Mutations in a minibinder against the Aphanomyces protein Aste57867_21078

The target is the Aste57867_21078 protein from Aphanomyces.

Target sequence: MLSPEQSILGGVFSAMGLATLFFPGLVHEYGFEKAFVGAEPASPAMLIMIQCFGSQAALCGLTILSTKWTRRSYRNFALAMVPYLVFDVYALAKGMCTPFGAIGDGIGNVIFVSCCYVGYYRRDKDDGKPLLKH

Starting binder sequence: HDEDDDEDEVDEIEEIIEELRELSDELFIILFYGYWIAIFLAMDAANGGDPESQFLIMMVSQFVMRVIFMLMLLRDQEAERRREELEELER

Co-folded model of the target and the binder:
Amino acid sequence: MLSPEQSILGGVFSAMGLATLFFPGLVHEYGFEKAFVGAEPASPAMLIMIQCFGSQAALCGLTILSTKWTRRSYRNFALAMVPYLVFDVYALAKGMCTPFGAIGDGIGNVIFVSCCYVGYYRRDKDDGKPLLKH
Amino acid sequence: HDEDDDEDEVDEIEEIIEELRELSDELFIILFYGYWIAIFLAMDAANGGDPESQFLIMMVSQFVMRVIFMLMLLRDQEAERRREELEELER
């Protein structure tokens, strides 16, 4: 049985990934600054890379939905998300992402960190520890 | 109770295994952050260059990061499954 926190994490990750996979042109047009991506329209190579990113995000979301999460899982995922938050700020400051793209990705990352925080503190401290005696 | 060497050995092995799992998690996180530092340096070095090169670096690095994360989740999943099996056998 999946916890609500894990369901939200995997569901949002999958939805964002599928949206990127099926609508890479919109991601290219609205998510990145024209000074950064250059060509208009998006090259086939850029579209394929955006689609690869989206498909992998969807696979990651499905992996989250298919695994049993423990307190360690929430901790590790939260720590892994910190650089992604930093990257959103970096990309905006360097003119790589539009404010729309940075805010959209940032809202998703805030949701992920919040779910990890709630999941971490709702799990038993002994969850995930070996039980080998007796 | 405290004279049971077999029970004490199992407790010590379990404690060592848990310490190794925590150390492994710490090493993965350190390498993950180190890889992010490398990504930021690569993006900064490419900043005045060809936009397609910067885009490729960004997309490939995100791809690798997600694969590493999925492998970490799957590693912990197998250990959790084995622990649940042992709990069932003890009941």

All structures and binding outcomes here come from computed models of the interface, not from measurements.

Candidate 1. Predicted binding affinity following M72E, in the binder's second helix, turns out lower than that of the starting design. The mutation trades a flexible hydrophobic side chain for an acid. Neither design can be placed reliably on the target, so contacts cannot explain the drop. The starting design remains the running best.

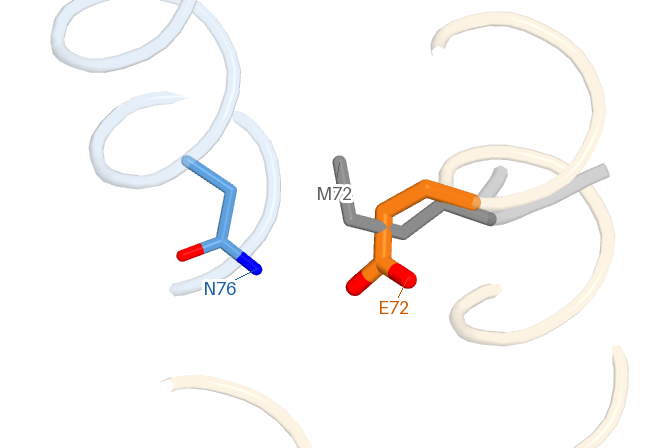
M72E beside target N76, with the old side chain in gray, the new one in orange and the target in blue. Here and below, any dashes link polar atoms that lie close in one sampled model; the discussion ignores those that don't recur across predictions.

Candidate 2. Modelled affinity for the target after R66N and M70Q, both in helix 2, is improved. The binder now adopts a defined position, in which N66 hydrogen-bonds to the backbone and side chain of target Q56 and Q70 grazes target L59 and T63. Neutral amides may suit this partly polar patch, although the two effects cannot be separated. Both mutations are carried forward.

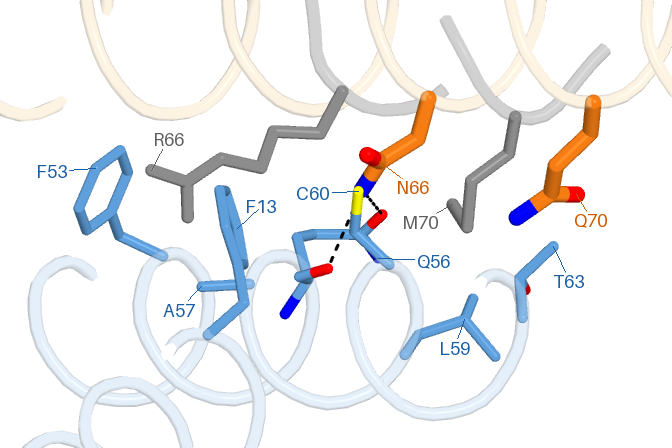
R66N and M70Q with target F13, F53, Q56, L59, C60 and T63.

Candidate 3. With G49F in the connecting loop and E52V, Q62M and D76Q in helix 2, the binder is predicted to underperform the running best. Beforehand, G49 brushes target F36, E52 rests against target M46, and D76 forms a salt bridge with target R72. Binder Q62 lies against target F53 and Q56 and hydrogen-bonds to target Y84. The mutant has no dependable placement. Losing the amide at 62 or the charge at 76 could contribute, but neither is tested alone.

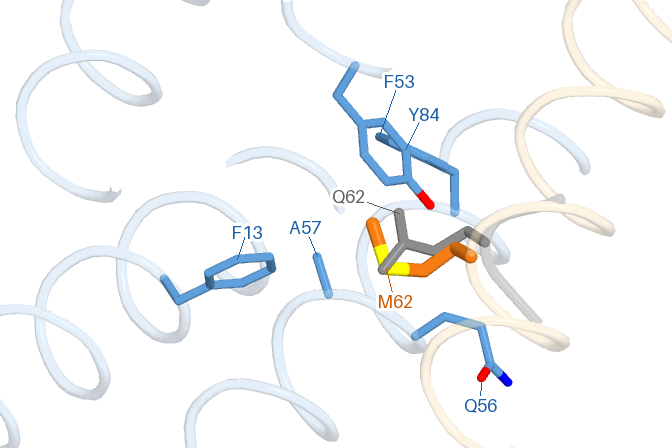
Q62M with target F13, F53, Q56, A57 and Y84.

Candidate 4. Computed affinity following the loop mutation N47I turns out lower. Binder N47 has no lasting contact with the target, yet the isoleucine variant no longer docks convincingly. Contacts do not explain this, though a branched hydrophobic residue may fit the turn less well than asparagine.

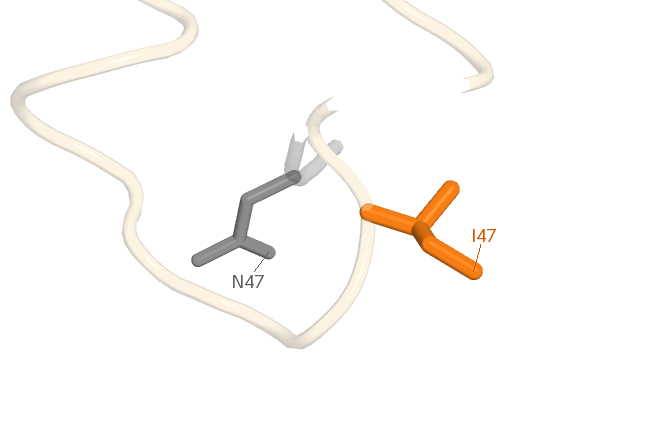
N47I, with no target residue near enough to be drawn.

Candidate 5. Predicted affinity after E22D in helix 1 and V67K, F69M and E87R in helix 2 is improved. The binder shifts on the target. Where F69 meets target W69, N76 and F77, the more flexible M69 settles among target F13, F77, A80, M81 and Y84, a largely hydrophobic pocket. Two previously unengaged positions join in: K67 hydrogen-bonds to target Q56, and R87 lies along target P130, L131 and L132. Binder D22 keeps the salt bridge to target R72 but not the one to R75. Contacts also change elsewhere, so no single mutation earns the credit. All four are kept.

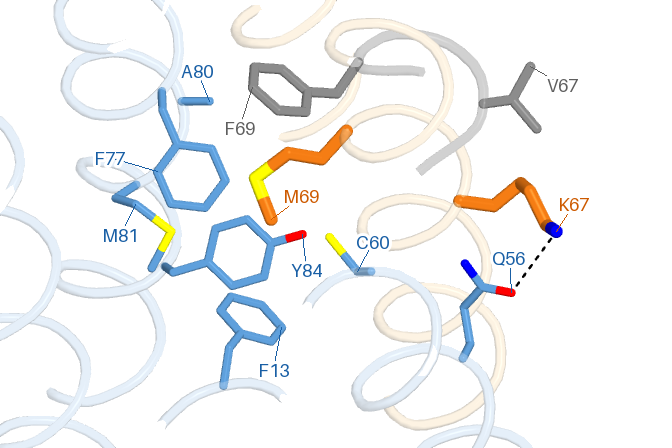
F69M and V67K with target F13, Q56, F77, A80, M81 and Y84.

Candidate 6. With E90I in place at the end of helix 2, the binder is predicted to outperform the running best. Binder E90 leans on target H134, whereas I90 finds no consistent partner in this model. Far away, the backbone of binder N66 gains a hydrogen bond to target Q56. The gain belongs to this one mutation, but its local contacts do not account for it. E90I is retained.

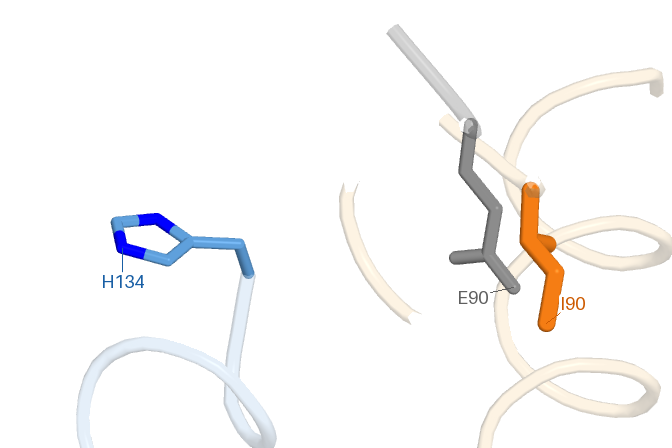
E90I beside target H134.

Candidate 7. Expected affinity following F32N in helix 1 and M69R and E80K in helix 2 turns out far lower. In the running best, binder F32 covers target A80 and Y84, M69 occupies the adjoining pocket, and E80 touches target T70. The mutant has no reliable binding position. It removes an aromatic ring, brings a charge to a hydrophobic site and reverses another charge, and this result cannot tell those changes apart.

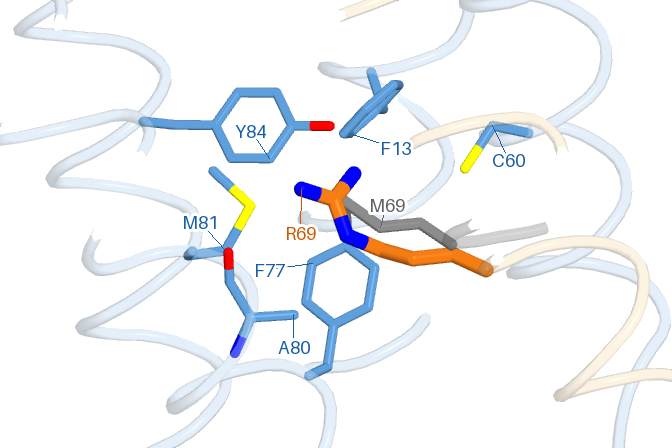
M69R, overlaid on the earlier design's pose, with target F13, F77, A80, M81 and Y84.

Candidate 8. Modelled affinity after E7V and D25S in helix 1 and Q54A in helix 2 is sharply reduced. Binder D25 forms salt bridges with target R72 and R75 and a hydrogen bond to N76, while the neutral S25 hardly reaches them. A54 loosens the contact with target F36, and position 7 is marginal either way. Losing the acid beside two arginines is a plausible cause, although a new salt bridge appears between binder E26 and target R75.

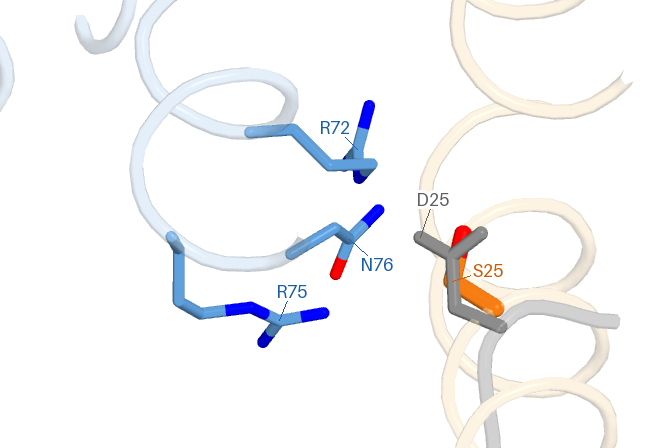
D25S with target R72, R75 and N76.

Candidate 9. With E18N in helix 1, Q77D in helix 2 and R91N at the C-terminus, the binder is predicted to outperform the running best. D77 stays against target T67 and adds a hydrogen bond to the backbone of target K68. Unlike the unengaged R91, N91 bonds to the backbone of target L131 and K133. Binder V10, E14 and E84 also gain contacts. Together these may outweigh the salt bridge to target R72 that N18 gives up. All three mutations are carried forward.

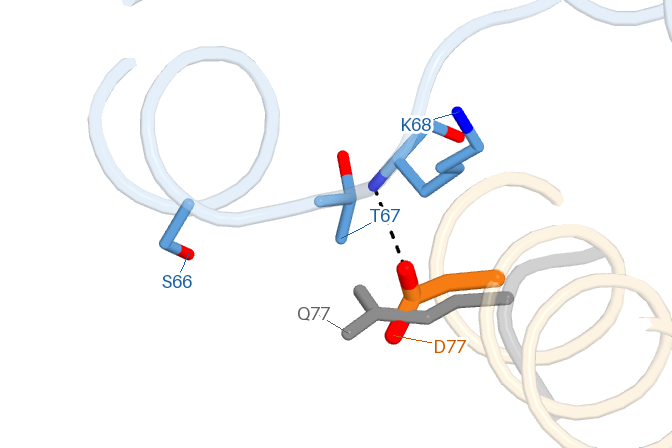
Q77D with target S66, T67 and K68.

Candidate 10. Computed affinity following D25S, F32A and F40M in helix 1 and F63Y in helix 2 turns out far lower. S25 keeps the hydrogen bond to target N76 but loses the salt bridges to R72 and R75, and A32 no longer reaches target A80 and Y84. M40 holds target F87 and Y90 but releases V86, while Y63 retains its contacts with target C52 and Q56. D25S and loss of the ring at 32 each accompany a large drop again, which implicates both without isolating either.

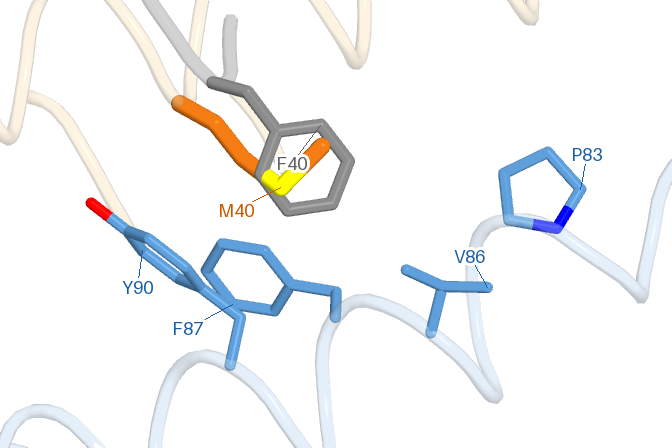
F40M with target P83, V86, F87 and Y90.

Candidate 11. Predicted affinity after D76H, in helix 2, is essentially unchanged. The histidine preserves the aspartate's hydrogen bond to target N76 and adds contact with target R72 and S73. Elsewhere, losses include the salt bridge from binder D22 to target R72, so the changes may cancel. An acid appears dispensable at this position, but the running best keeps D76.

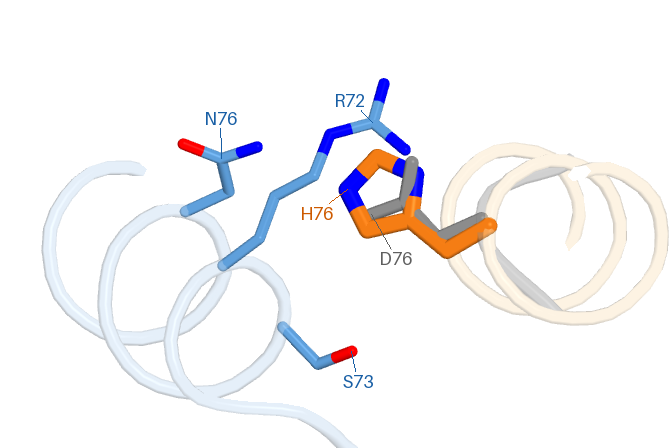
D76H with target R72, S73 and N76.

Candidate 12. With R21E in helix 1 and R87L in helix 2, the binder is expected to underperform the running best. E21 turns a close approach of like charges into a salt bridge with target R72, which looks favorable in isolation. L87 still touches target L131 but loses the arginine's hydrogen bond to the backbone of P130. Binder E7 and R83 also lose packing against this target tail. A looser hold there may outweigh the new charge pair.

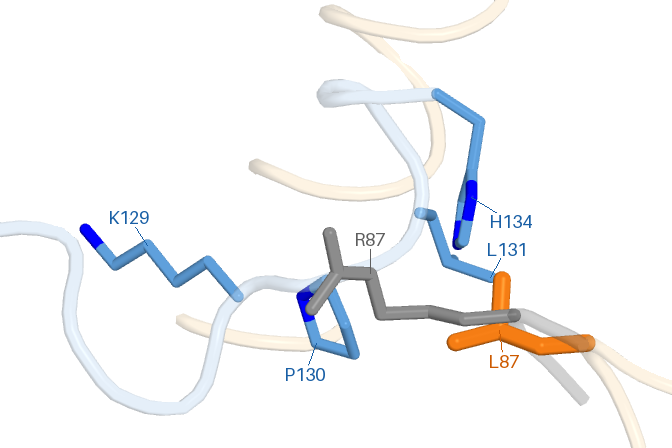
R87L with target K129, P130, L131 and H134.

Candidate 13. Modelled affinity following N18W in helix 1 and K67N and E80L in helix 2 turns out much lower. Whereas N18 only grazes target R72, W18 spreads across target R72, G128, K129 and P130, and binder E7 and V10 lose contacts with the tail. N67 still bonds to target Q56, and L80 still meets target K68 and T70. The bulky indole may displace the tail, or leucine may suit its polar neighbors poorly, but the cause is unresolved.

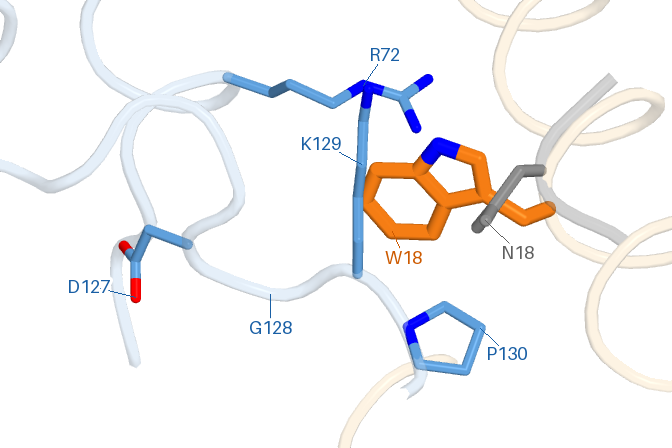
N18W with target R72, D127, G128, K129 and P130.

Candidate 14. Computed affinity after W36R in helix 1 and V60Y and R75S in helix 2 is greatly reduced. In the running best, binder W36 sits against target P83, Y84 and F87, V60 meets target M49, and binder R75 only skims target N76. The mutant cannot be docked with confidence. A charge facing the aromatic patch or crowding at position 60 could be responsible.

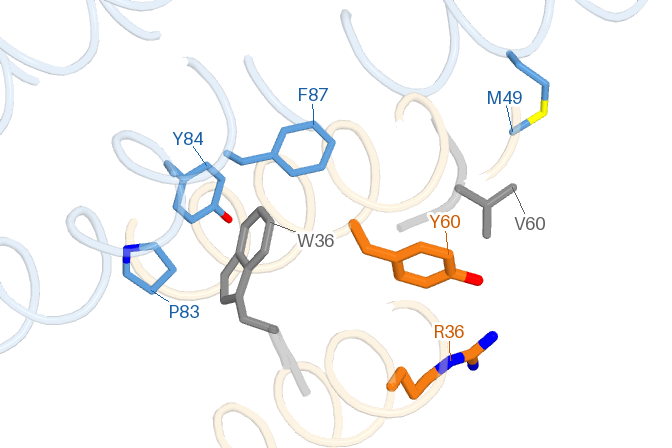
W36R and V60Y, overlaid on the earlier design's pose, with target M49, P83, Y84 and F87.

Candidate 15. With Q54R and M69R in helix 2, the binder roughly matches the running best in predicted affinity. R54 stays against target F36 and adds hydrogen bonds to the backbone of target A35 and F36. R69 keeps the methionine's contacts with target F13, F77, A80 and Y84, presumably through its aliphatic stem, and loses M81. Either arginine is tolerated here or R54 offsets its cost, so M69R alone cannot be assumed to explain candidate 7. Neither mutation is kept.

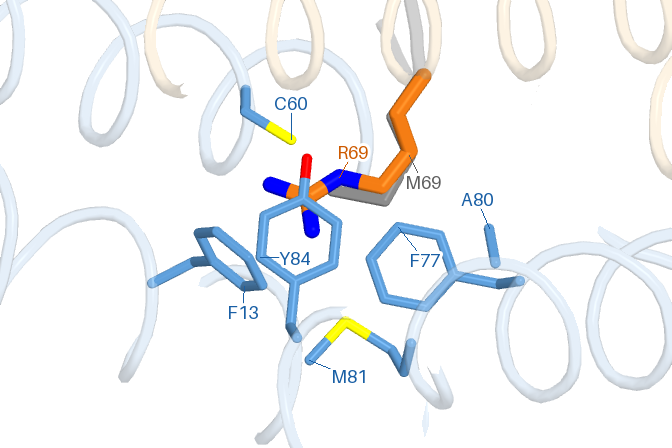
M69R with target F13, C60, F77, A80, M81 and Y84.

Candidate 16. Predicted affinity following E14I in helix 1 and M69I and D77N in helix 2 turns out far lower. Binder E14 lies against target P130 and L131 and bonds to the L131 backbone, whereas I14 makes only faint contact. The branched I69 gains target C60 but loses F13 and M81, and N77 preserves the aspartate's contacts. A weaker grip on the tail and a poorer pocket fit are both plausible causes, and the lost charge at 77 may also matter.

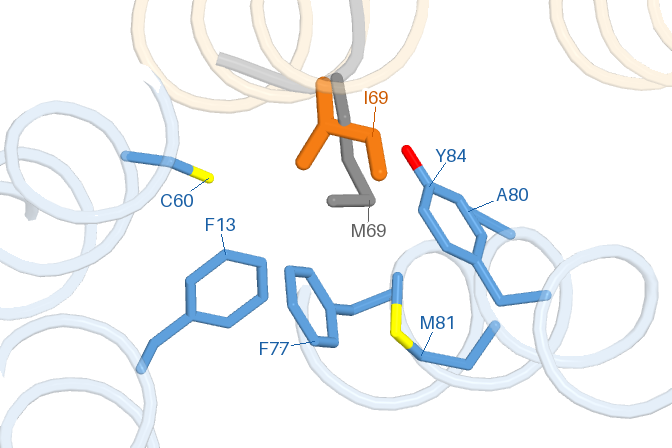
M69I with target F13, C60, F77, A80, M81 and Y84.

The best design overall is candidate 9, which is predicted to bind far better than the starting design and has a confidently modelled interface. It carries E18N, E22D, R66N, V67K, F69M, M70Q, Q77D, E87R, E90I and R91N.

Final binder sequence: HDEDDDEDEVDEIEEIINELRDLSDELFIILFYGYWIAIFLAMDAANGGDPESQFLIMMVSQFVMNKIMQLMLLRDDEAERRREELRELIN

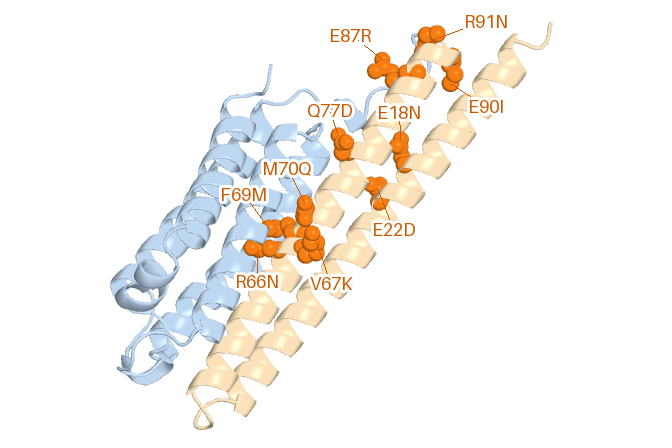
The final complex, with the target in pale blue, the binder in pale orange and side chains that differ from the start as orange spheres.

The predictions favor a binder with a broad hydrophobic center. Aromatic side chains at binder positions 32, 36 and 40 cover the target helix from A80 to Y90, while binder F55, M58 and M59 meet the patch around target F32, F36 and I50. Position 69 appears to suit a long, flexible side chain that reaches target F13 as well as F77 and Y84. Beside this center, the polar binder residues N66, K67 and Q70 supply hydrogen bonds to target Y84, Q56 and T63.

At the edges, the models favor an acid at binder position 25, facing target R72 and R75. They also favor polar residues that bond to the target backbone: binder D77 at target K68, and binder E14, R87 and N91 along the target's C-terminal tail. Isoleucine is preferred to glutamate at binder position 90, and in the final model it rests against target L131 and L132.

The predictions argue against M72E and N47I, each tested alone on an earlier design. With less certainty, because these changes come in combinations, they also argue against removing the rings at binder positions 32 and 36, neutralizing position 25, adding bulk at 18 or 60, and placing hydrophobic side chains at 14, 80 or 87.